# Fitting a minibinder to a DUF4440 protein

A protein surface that mixes oily side chains with charged ones poses an awkward problem. Covering the oily parts is favorable, but it also strips water from polar neighbors, which then need new partners. A 63-residue minibinder faces such a surface on our target, a DUF4440 domain-containing protein from Sinomicrobium weinanense.

Target sequence: MLFFQANAQTELEEAKQVISESNDVYFRAFKEHNASIFVDRYAEDCLIMAPNSSSFEGHDGALDFFGIAYDTIGLRGGKFTTTNIYGLGDGYVVEEGLWESLDKDHKVFDKGKFLVLWKKTAKGWKMFRDSFSSDGKLN

Starting binder: MNLKEKVLEALEEGKMSKEEAKEYLSSYKEELKEEFKKEFGEDNYRNQLLKFYSKALRIIRKK

Here is the predicted structure of the unmutated complex.
């Protein structure tokens, strides 16, 4: 019975599809000012590890992050470019990629790199650890 | 003390509830943005705002 190898490949294919769809929903949340569909991308026990800041913990943290990004930073859209996705069939998948942030005028105002650990939960694939850096100037 | 330091001090030392502290912080949103633009410039102020707000919200969560 070769179930482990088939399960690992099937799981990775499922995660890739969810990641692609979720990345589109991520920026739709900003376009529509919809905090709940943003927060729903994250696991209940997630961490968002922004550069030079404390981590944002759980769904409360994700809501805080969304509020700062939308209201204070002025994030209105963006683009994720996934560069690699890998997993071992153990309910975790890593996504690596590049990000760009857009303001209300569709102007790029920040960009960088990310590494996200996805977790398969009872509610589907969710972001468990979301770490990113900015390619901007150091202060 | 500059504005960001005054705001953080008030959050730490105040007797505000979590909800009151969030409203207090929110009331300075535009002033803080302008102070950060002056200090860090148009290209860098957003990253510094994110850093500041993550710290402020961590203080609020301790209440």
């Amino acid at each position: 019975m070769l179930f482990f190898q088939a399960n690992a490949q099937t799981e990775l294919e499922e995660a890739k599809q969810v990641i692609s769809e979720s990345n589109d929903v991520y920026f739709r949340a900003f376009k529509e000012h919809n905090a709940s569909i943003f927060v729903d991308r994250y696991a209940e026990d997630c961490l968002i590890m922004a550069p030079n800041s404390s981590s944002f913990e759980g769904h409360d943290g994700a809501l805080d992050f969304f509020g700062i990004a939308y209201d204070t930073i002025g994030l209105r859209g963006g683009k994720f470019t996934t560069t690699n996705i890998y997993g071992l069939g153990d309910g975790y998948v890593v996504e690596e990629g590049l990000w760009e942030s857009l303001d209300k005028d569709h102007k790029v105002f920040d960009k960088g790199k990310f590494l996200v650990l996805w977790k398969k939960t009872a509610k589907g694939w969710k972001m468990f650890r979301d770490s990113f850096s900015s390619d901007g100037k150091l202060n | 003390m500059n504005l960001k330091e005054k705001v953080l001090e008030a959050l730490e030392e105040g007797k505000m509830s979590k909800e009151e502290a969030k409203e207090y912080l929110s009331s300075y949103k535009e002033e803080l943005k302008e102070e950060f633009k002056k200090e860090f410039g148009e290209d860098n102020y957003r990253n510094q705002l994110l850093k500041f707000y993550s710290k402020a919200l961590r203080i609020i969560r301790k209440k």

All structures and binding outcomes here are computer predictions, with nothing measured in the lab. Each step makes one or more changes to the template, meaning the best design so far. The first template is the starting binder, which the model cannot place on the target with confidence.

## Step 1: F40H+R46L

Q: Binder F40 sits in helix 2 and R46 in helix 3, neither with reliable contacts. What happens when they become histidine and leucine?

A: Predicted affinity decreases, and the template stays. The variant's placement is also uncertain, so contacts cannot explain the result.

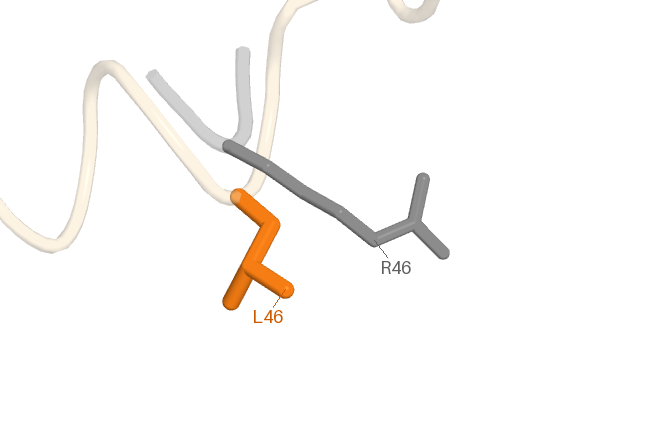
R46L with the old binder laid onto the new pose and no target residue near enough to draw; close-ups show old side chains in gray, new ones in orange and target residues in blue. The close-ups each come from a single predicted structure, whose polar contacts are dashed; some don't hold up in repeat predictions, and the text doesn't count them.

## Step 2: R46W

Q: Does a broad, aromatic tryptophan suit binder position 46 better than the flexible, charged arginine?

A: No, predicted affinity is lower and the change is dropped. There is no trustworthy pose to show why.

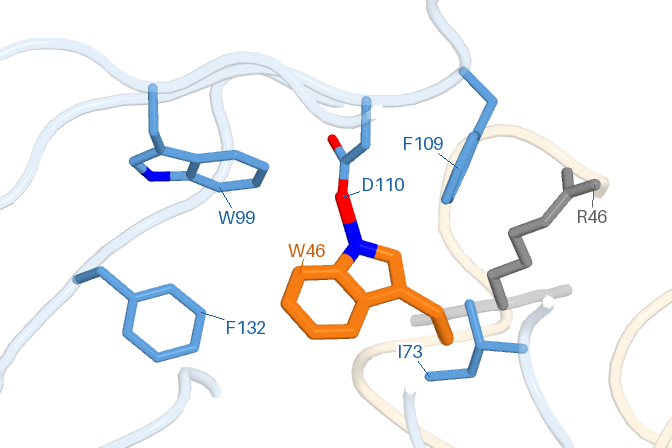
R46W with target I73, W99, F109, D110 and F132.

## Step 3: R46L

Q: What does leucine at position 46 do alone, with binder F40 left in place?

A: Predicted affinity again decreases, so R46 stays. The leucine is unfavorable by itself, though the structure is too uncertain to suggest a cause.

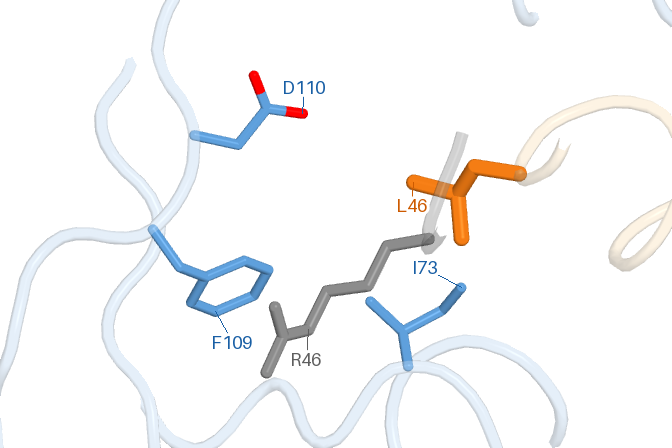
R46L with target I73, F109 and D110.

## Step 4: N47H

Q: Next along helix 3 is binder N47, also without dependable contacts. How does histidine fare there?

A: Predicted affinity increases, and this becomes the template. The binder now has a credible pose, with H47 hydrogen bonding to target D110 and S134. The histidine ring can donate and accept hydrogen bonds, and may reach these strand residues better than asparagine's shorter amide.

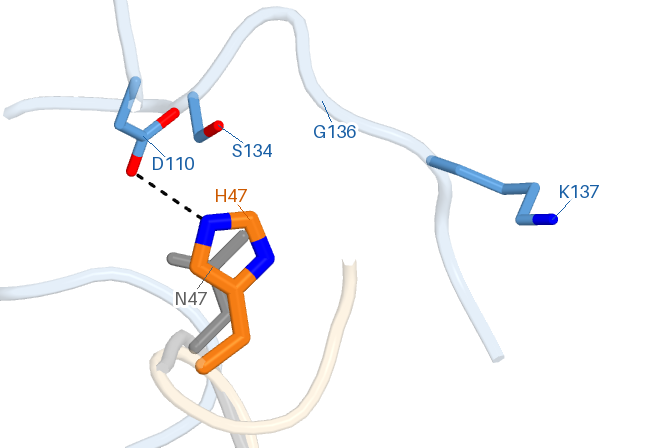
N47H with target D110, S134, G136 and K137.

## Step 5: Q48E+R61L

Q: In helix 3, binder Q48 grazes target N139, while R61 forms a salt bridge with target D64. What if they become glutamate and leucine?

A: Predicted affinity is far lower, and both changes are discarded. The pose is no longer reliable. Leucine cannot form the salt bridge, and both changes make the binder more negative against an acidic site, so either could contribute.

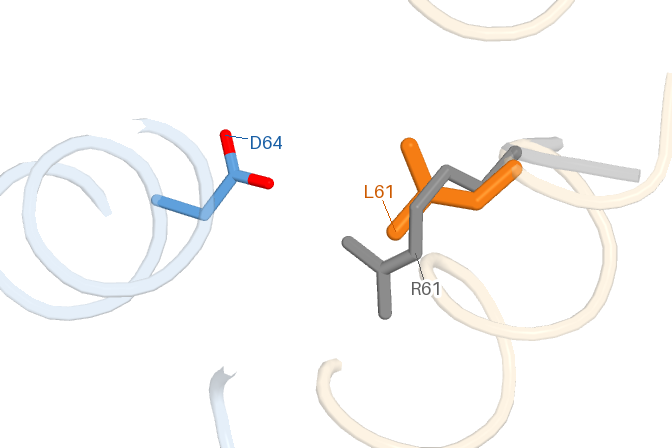
R61L with target D64.

## Step 6: K51R

Q: Binder K51, in helix 3, rests against target N52. Does another positive side chain make a difference?

A: Predicted affinity is essentially unchanged, so the template keeps K51. The arginine touches target N52 and S53, and binder L50 picks up target F65. The extra contact apparently brings little net benefit.

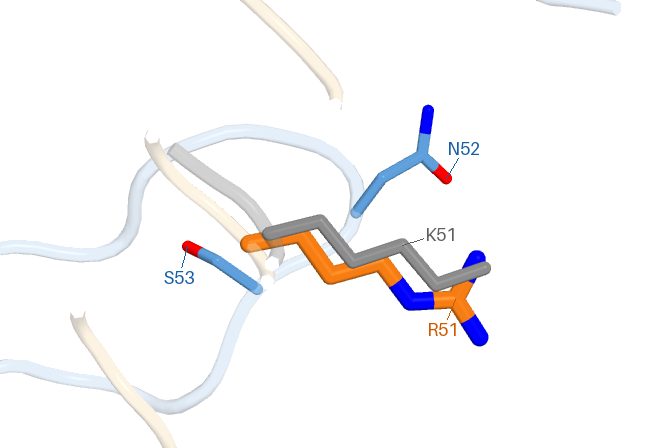
K51R with target N52 and S53.

## Step 7: L57V+R58K

Q: Further along helix 3, binder L57 lies against target D64 and I68, and R58 hydrogen bonds to the backbone of target S55. What comes of two conservative swaps, to valine and lysine?

A: Predicted affinity increases greatly, and both changes enter the template. V57 keeps leucine's partners. K58 retains the backbone bond, leans on target S54 and adds a salt bridge to target E57. Binder S54 now meets target S54, while binder K51 leaves target N52.

The new charge pair is a plausible cause, and the smaller valine may help the helix settle, but neither change is tested alone.

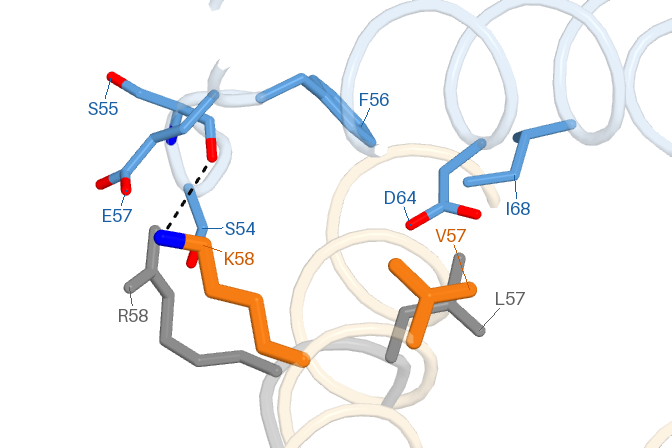
L57V+R58K with target S54, S55, F56, E57, D64 and I68.

## Step 8: R46Q

Q: In the current template, binder R46 lies across target I73 and F109 and hydrogen bonds to the I73 backbone. How does the shorter, neutral glutamine compare?

A: Predicted affinity is much lower, and R46 remains. Glutamine still touches both hydrophobic residues, and binder K51 regains target N52, but the backbone bond is gone. Arginine probably fits because it can cover the oily patch and still reach a backbone carbonyl. Its charge may matter too.

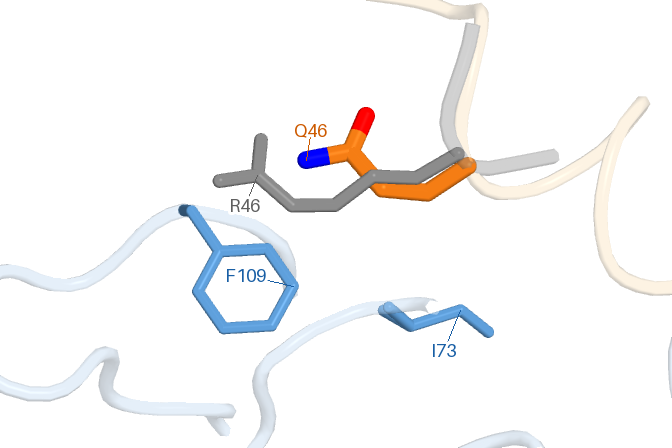
R46Q with target I73 and F109.

## Step 9: K29R+H47G+R61K

Q: Binder K29, in helix 2, brushes target D71. H47 sits against target D110 and hydrogen bonds to it. R61 forms salt bridges with target D60 and D64 and also bonds to the D60 backbone. What do arginine, glycine and lysine do in their places?

A: Predicted affinity decreases sharply, leaving the template as it is. R29 rests more fully on target D71 and binder K51 touches target N52, but G47 has no lasting contact and K61 keeps only the D64 bridge. The lost polar contacts are likely culprits, and glycine may also loosen the helix.

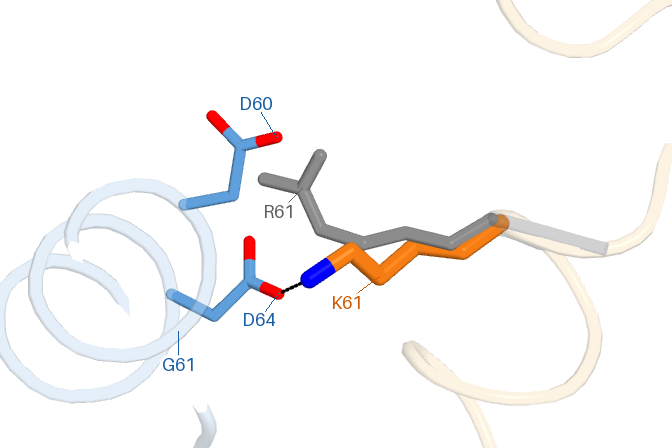
R61K with target D60, G61 and D64.

## Step 10: R46I+K58Q+R61N

Q: Binder R46 bonds to the backbone of target I73, K58 pairs with target E57, and R61 with target D60 and D64. What if all three become neutral?

A: The result is a far lower predicted affinity, and nothing is kept. The model finds no convincing placement. Removing so much positive charge opposite acidic residues is a likely cause, though the individual effects cannot be separated.

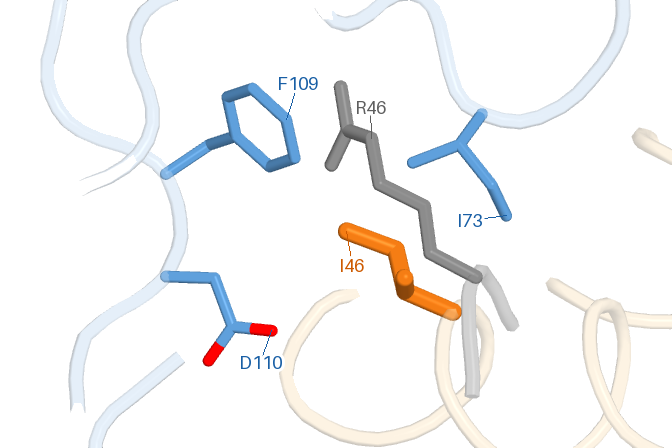
R46I with target I73, F109 and D110.

## Step 11: R46W+Q48N

Q: Binder R46 covers target I73 and F109, and Q48 only skims target N52. How do tryptophan and asparagine fare in this template?

A: Predicted affinity decreases steeply, so the pair is set aside. W46 contacts target I73, F109 and D110, hydrogen bonding to D110 instead of the I73 backbone. Binder D43, L50 and K51 gain contacts with target K137, I73 and N52 respectively, while binder S54 parts from target S54.

The gains do not explain the outcome. As with glutamine, the missing backbone bond or charge may matter more, although Q48N could share the blame.

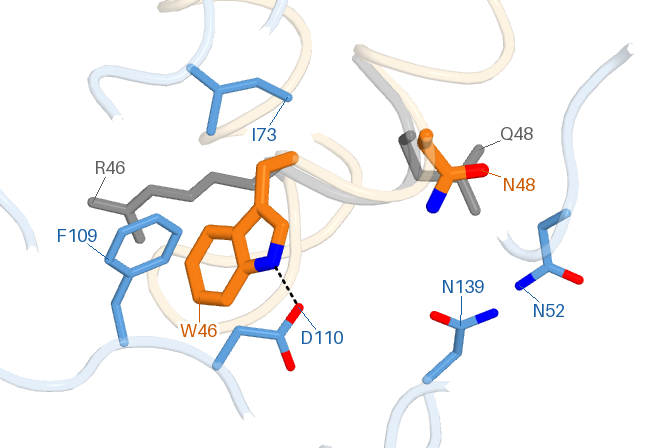
R46W+Q48N with target N52, I73, F109, D110 and N139.

## Step 12: K22R+K29R+N44Q

Q: In binder helix 2, K22 has no stable target contact and K29 just reaches target D71. Binder loop residue N44 lightly touches target K137, L138 and N139. What follows from two arginines and a glutamine?

A: Predicted affinity is higher, and all three changes carry forward. R22 still has no regular partner, Q44 grazes only target K137, and R29 lies against target D71 and T72. That fuller contact is the most visible explanation, but it is not isolated. K29R also appears in step 9, where the accompanying changes may mask any benefit.

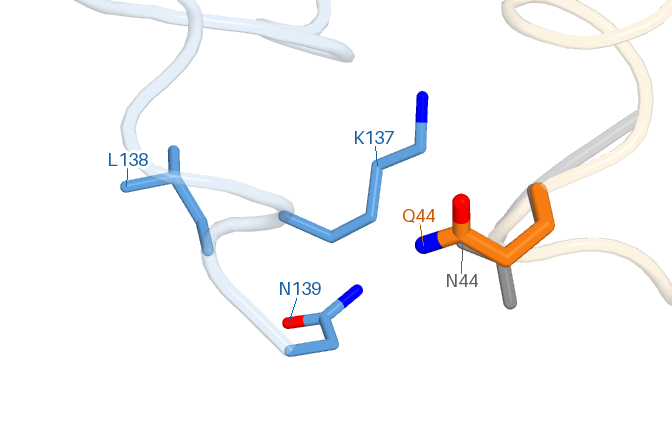
N44Q with target K137, L138 and N139.

## Step 13: R29A+S54A

Q: Binder R29 contacts target D71 and T72. Binder S54, in helix 3, now nestles against target S54 and F56 and hydrogen bonds to the backbone of that target serine. What does alanine do at both positions?

A: Predicted affinity is much lower, and the template holds. The pose becomes uncertain. Alanine offers neither arginine's reach nor serine's hydroxyl, and either loss might be responsible.

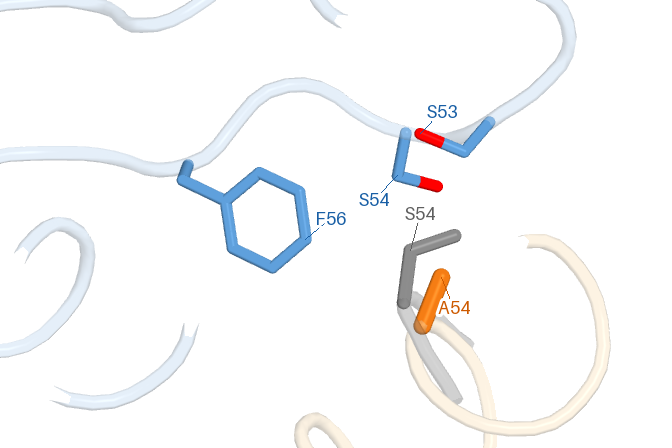
Binder S54A with target S53, S54 and F56.

## Step 14: Q44W+L49Y

Q: Binder Q44 makes glancing contact with target K137, and L49 in helix 3 rests on target T72. Do aromatic rings suit these spots?

A: Together they bring a large decrease in predicted affinity, and neither is adopted. No dependable pose emerges. Tyrosine may be too bulky beside target T72, or tryptophan may disturb the binder's loop.

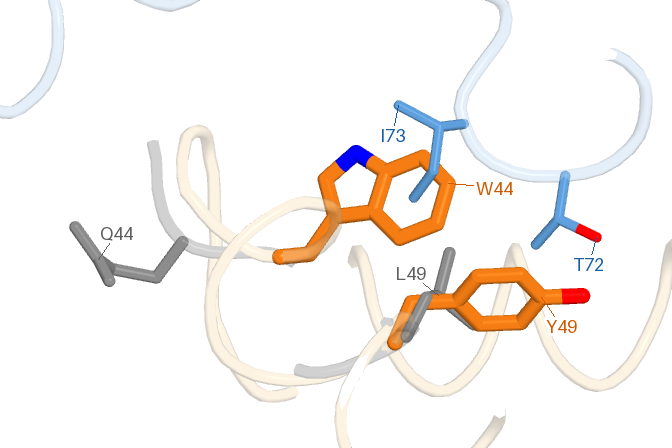
Q44W+L49Y, with the variant laid onto the earlier design's pose, beside target T72 and I73.

## Step 15: E42R+H47N+K58H

Q: Binder loop residue E42 has no consistent target partner, H47 bonds to target D110, and K58 engages target S54, S55 and E57. What happens with arginine, asparagine and histidine, respectively?

A: Predicted affinity decreases greatly, and the template is retained. The binder's position is unresolved. H47N reverses the favorable change of step 4, and a short, mostly neutral histidine at 58 probably pairs poorly with target E57. The part played by E42R is unknown.

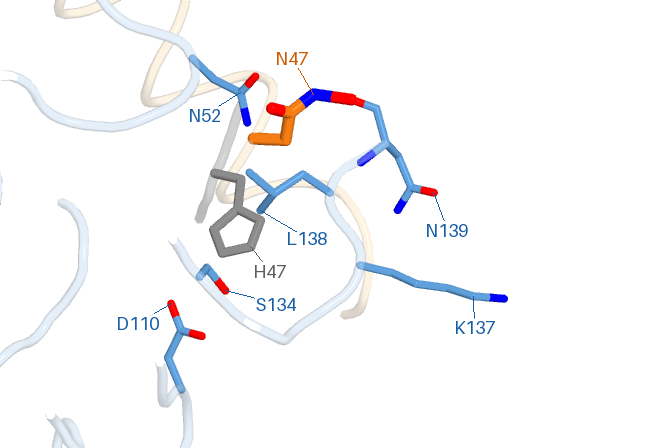
H47N with target N52, D110, S134, K137, L138 and N139.

## Step 16: L49Q+Y53V+V57Y

Q: Along one face of binder helix 3, L49 meets target T72, Y53 covers target I68 and T72, and V57 touches target F56, D64 and I68. What if the leucine turns polar while tyrosine and valine trade places?

A: Predicted affinity is far lower, so the changes are dropped. Without a reliable pose the reason is a guess, but valine at 53 may leave a gap while tyrosine at 57 crowds the target. Glutamine also makes this face less oily.

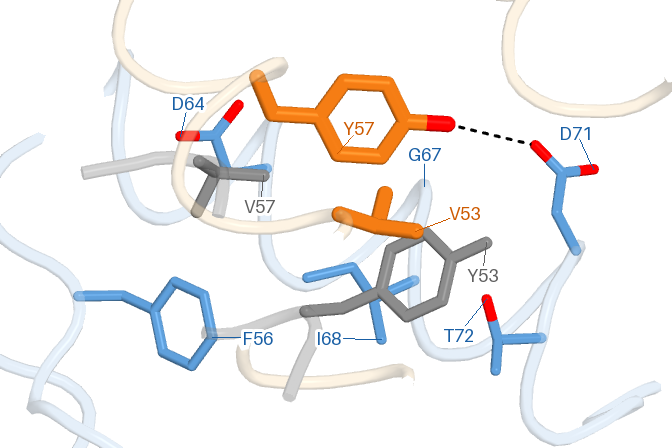
Y53V+V57Y with target F56, D64, G67, I68, D71 and T72.

## Step 17: E42F+Q44V

Q: In the binder's loop, E42 makes no persistent target contact and Q44 merely brushes target K137. How do hydrophobic replacements perform?

A: Predicted affinity decreases sharply, and the loop stays as it is. The model can no longer place the binder securely, which such sparse contacts do not explain. The changes may alter the loop's shape and with it the start of helix 3.

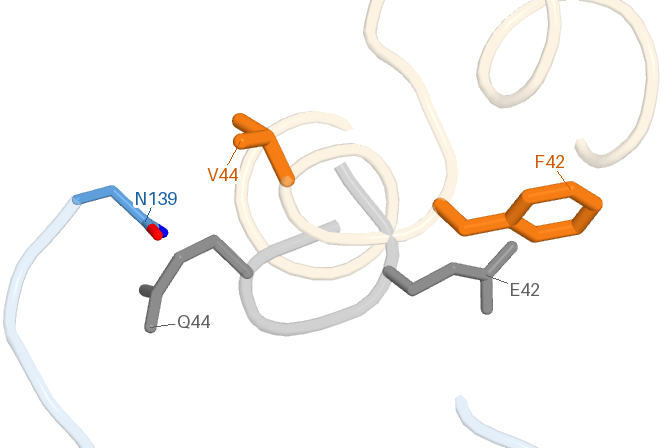
E42F+Q44V with target N139.

## Step 18: E42D+R46Q+V57P

Q: Binder E42 lacks a steady partner, R46 engages target I73 and F109, and V57 sits among target F56, D64 and I68. What do aspartate, glutamine and proline bring?

A: Predicted affinity is much lower, and the template stands. The pose is again doubtful. R46Q is already costly alone in step 8, and proline, which lacks a backbone NH, probably distorts helix 3. The effect of E42D cannot be separated out.

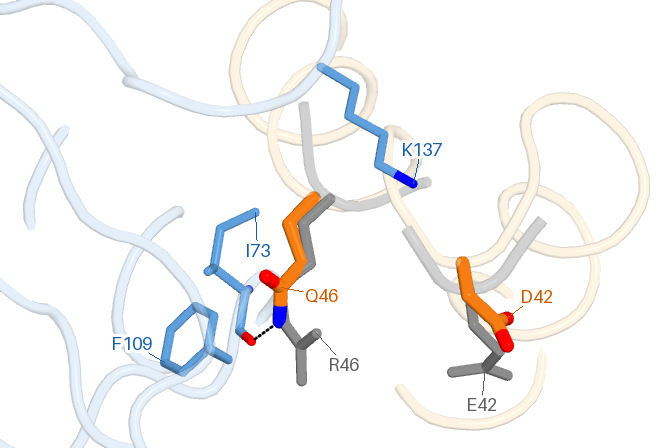
E42D+R46Q with target I73, F109 and K137.

## The best design: K22R+K29R+N44Q+N47H+L57V+R58K

The template from step 12 is the best overall, with a confidently modelled interface and far higher predicted affinity than the starting binder.

Final binder: MNLKEKVLEALEEGKMSKEEAREYLSSYREELKEEFKKEFGEDQYRHQLLKFYSKAVKIIRKK

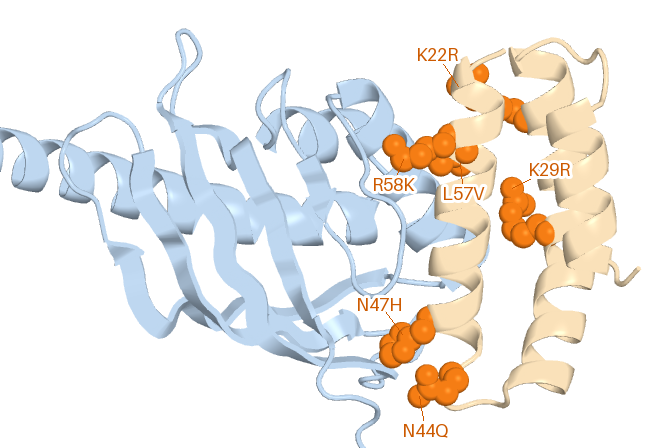
The whole final complex, with the target in pale blue, the binder in pale orange and side chains that differ from the start as orange spheres.

## What this target wants from a binder

The predictions favor a helix with a closely fitted hydrophobic face and polar anchors at both ends. In the middle, binder L49, L50, Y53 and a compact V57 together cover target F56, I68 and T72, while the small, polar binder S54 bonds to the target backbone. From helix 2, R29 adds contact with target D71 and T72.

At one end, the model prefers arginine at binder position 46, spanning target I73 and F109 and reaching the I73 backbone, and histidine at 47, bonding to target D110. These preferences are the best supported, because single changes test them. At the other end, it favors positive side chains, with binder K58 facing target E57 and binder R61 facing target D64.

The predictions argue against replacing R46 with leucine, tryptophan or glutamine. Combined changes also caution against removing positive charge, reshuffling side chain sizes on the hydrophobic face, trimming binder R29 and S54 to alanine, putting glycine or proline in helix 3, and making binder loop positions 42 and 44 hydrophobic.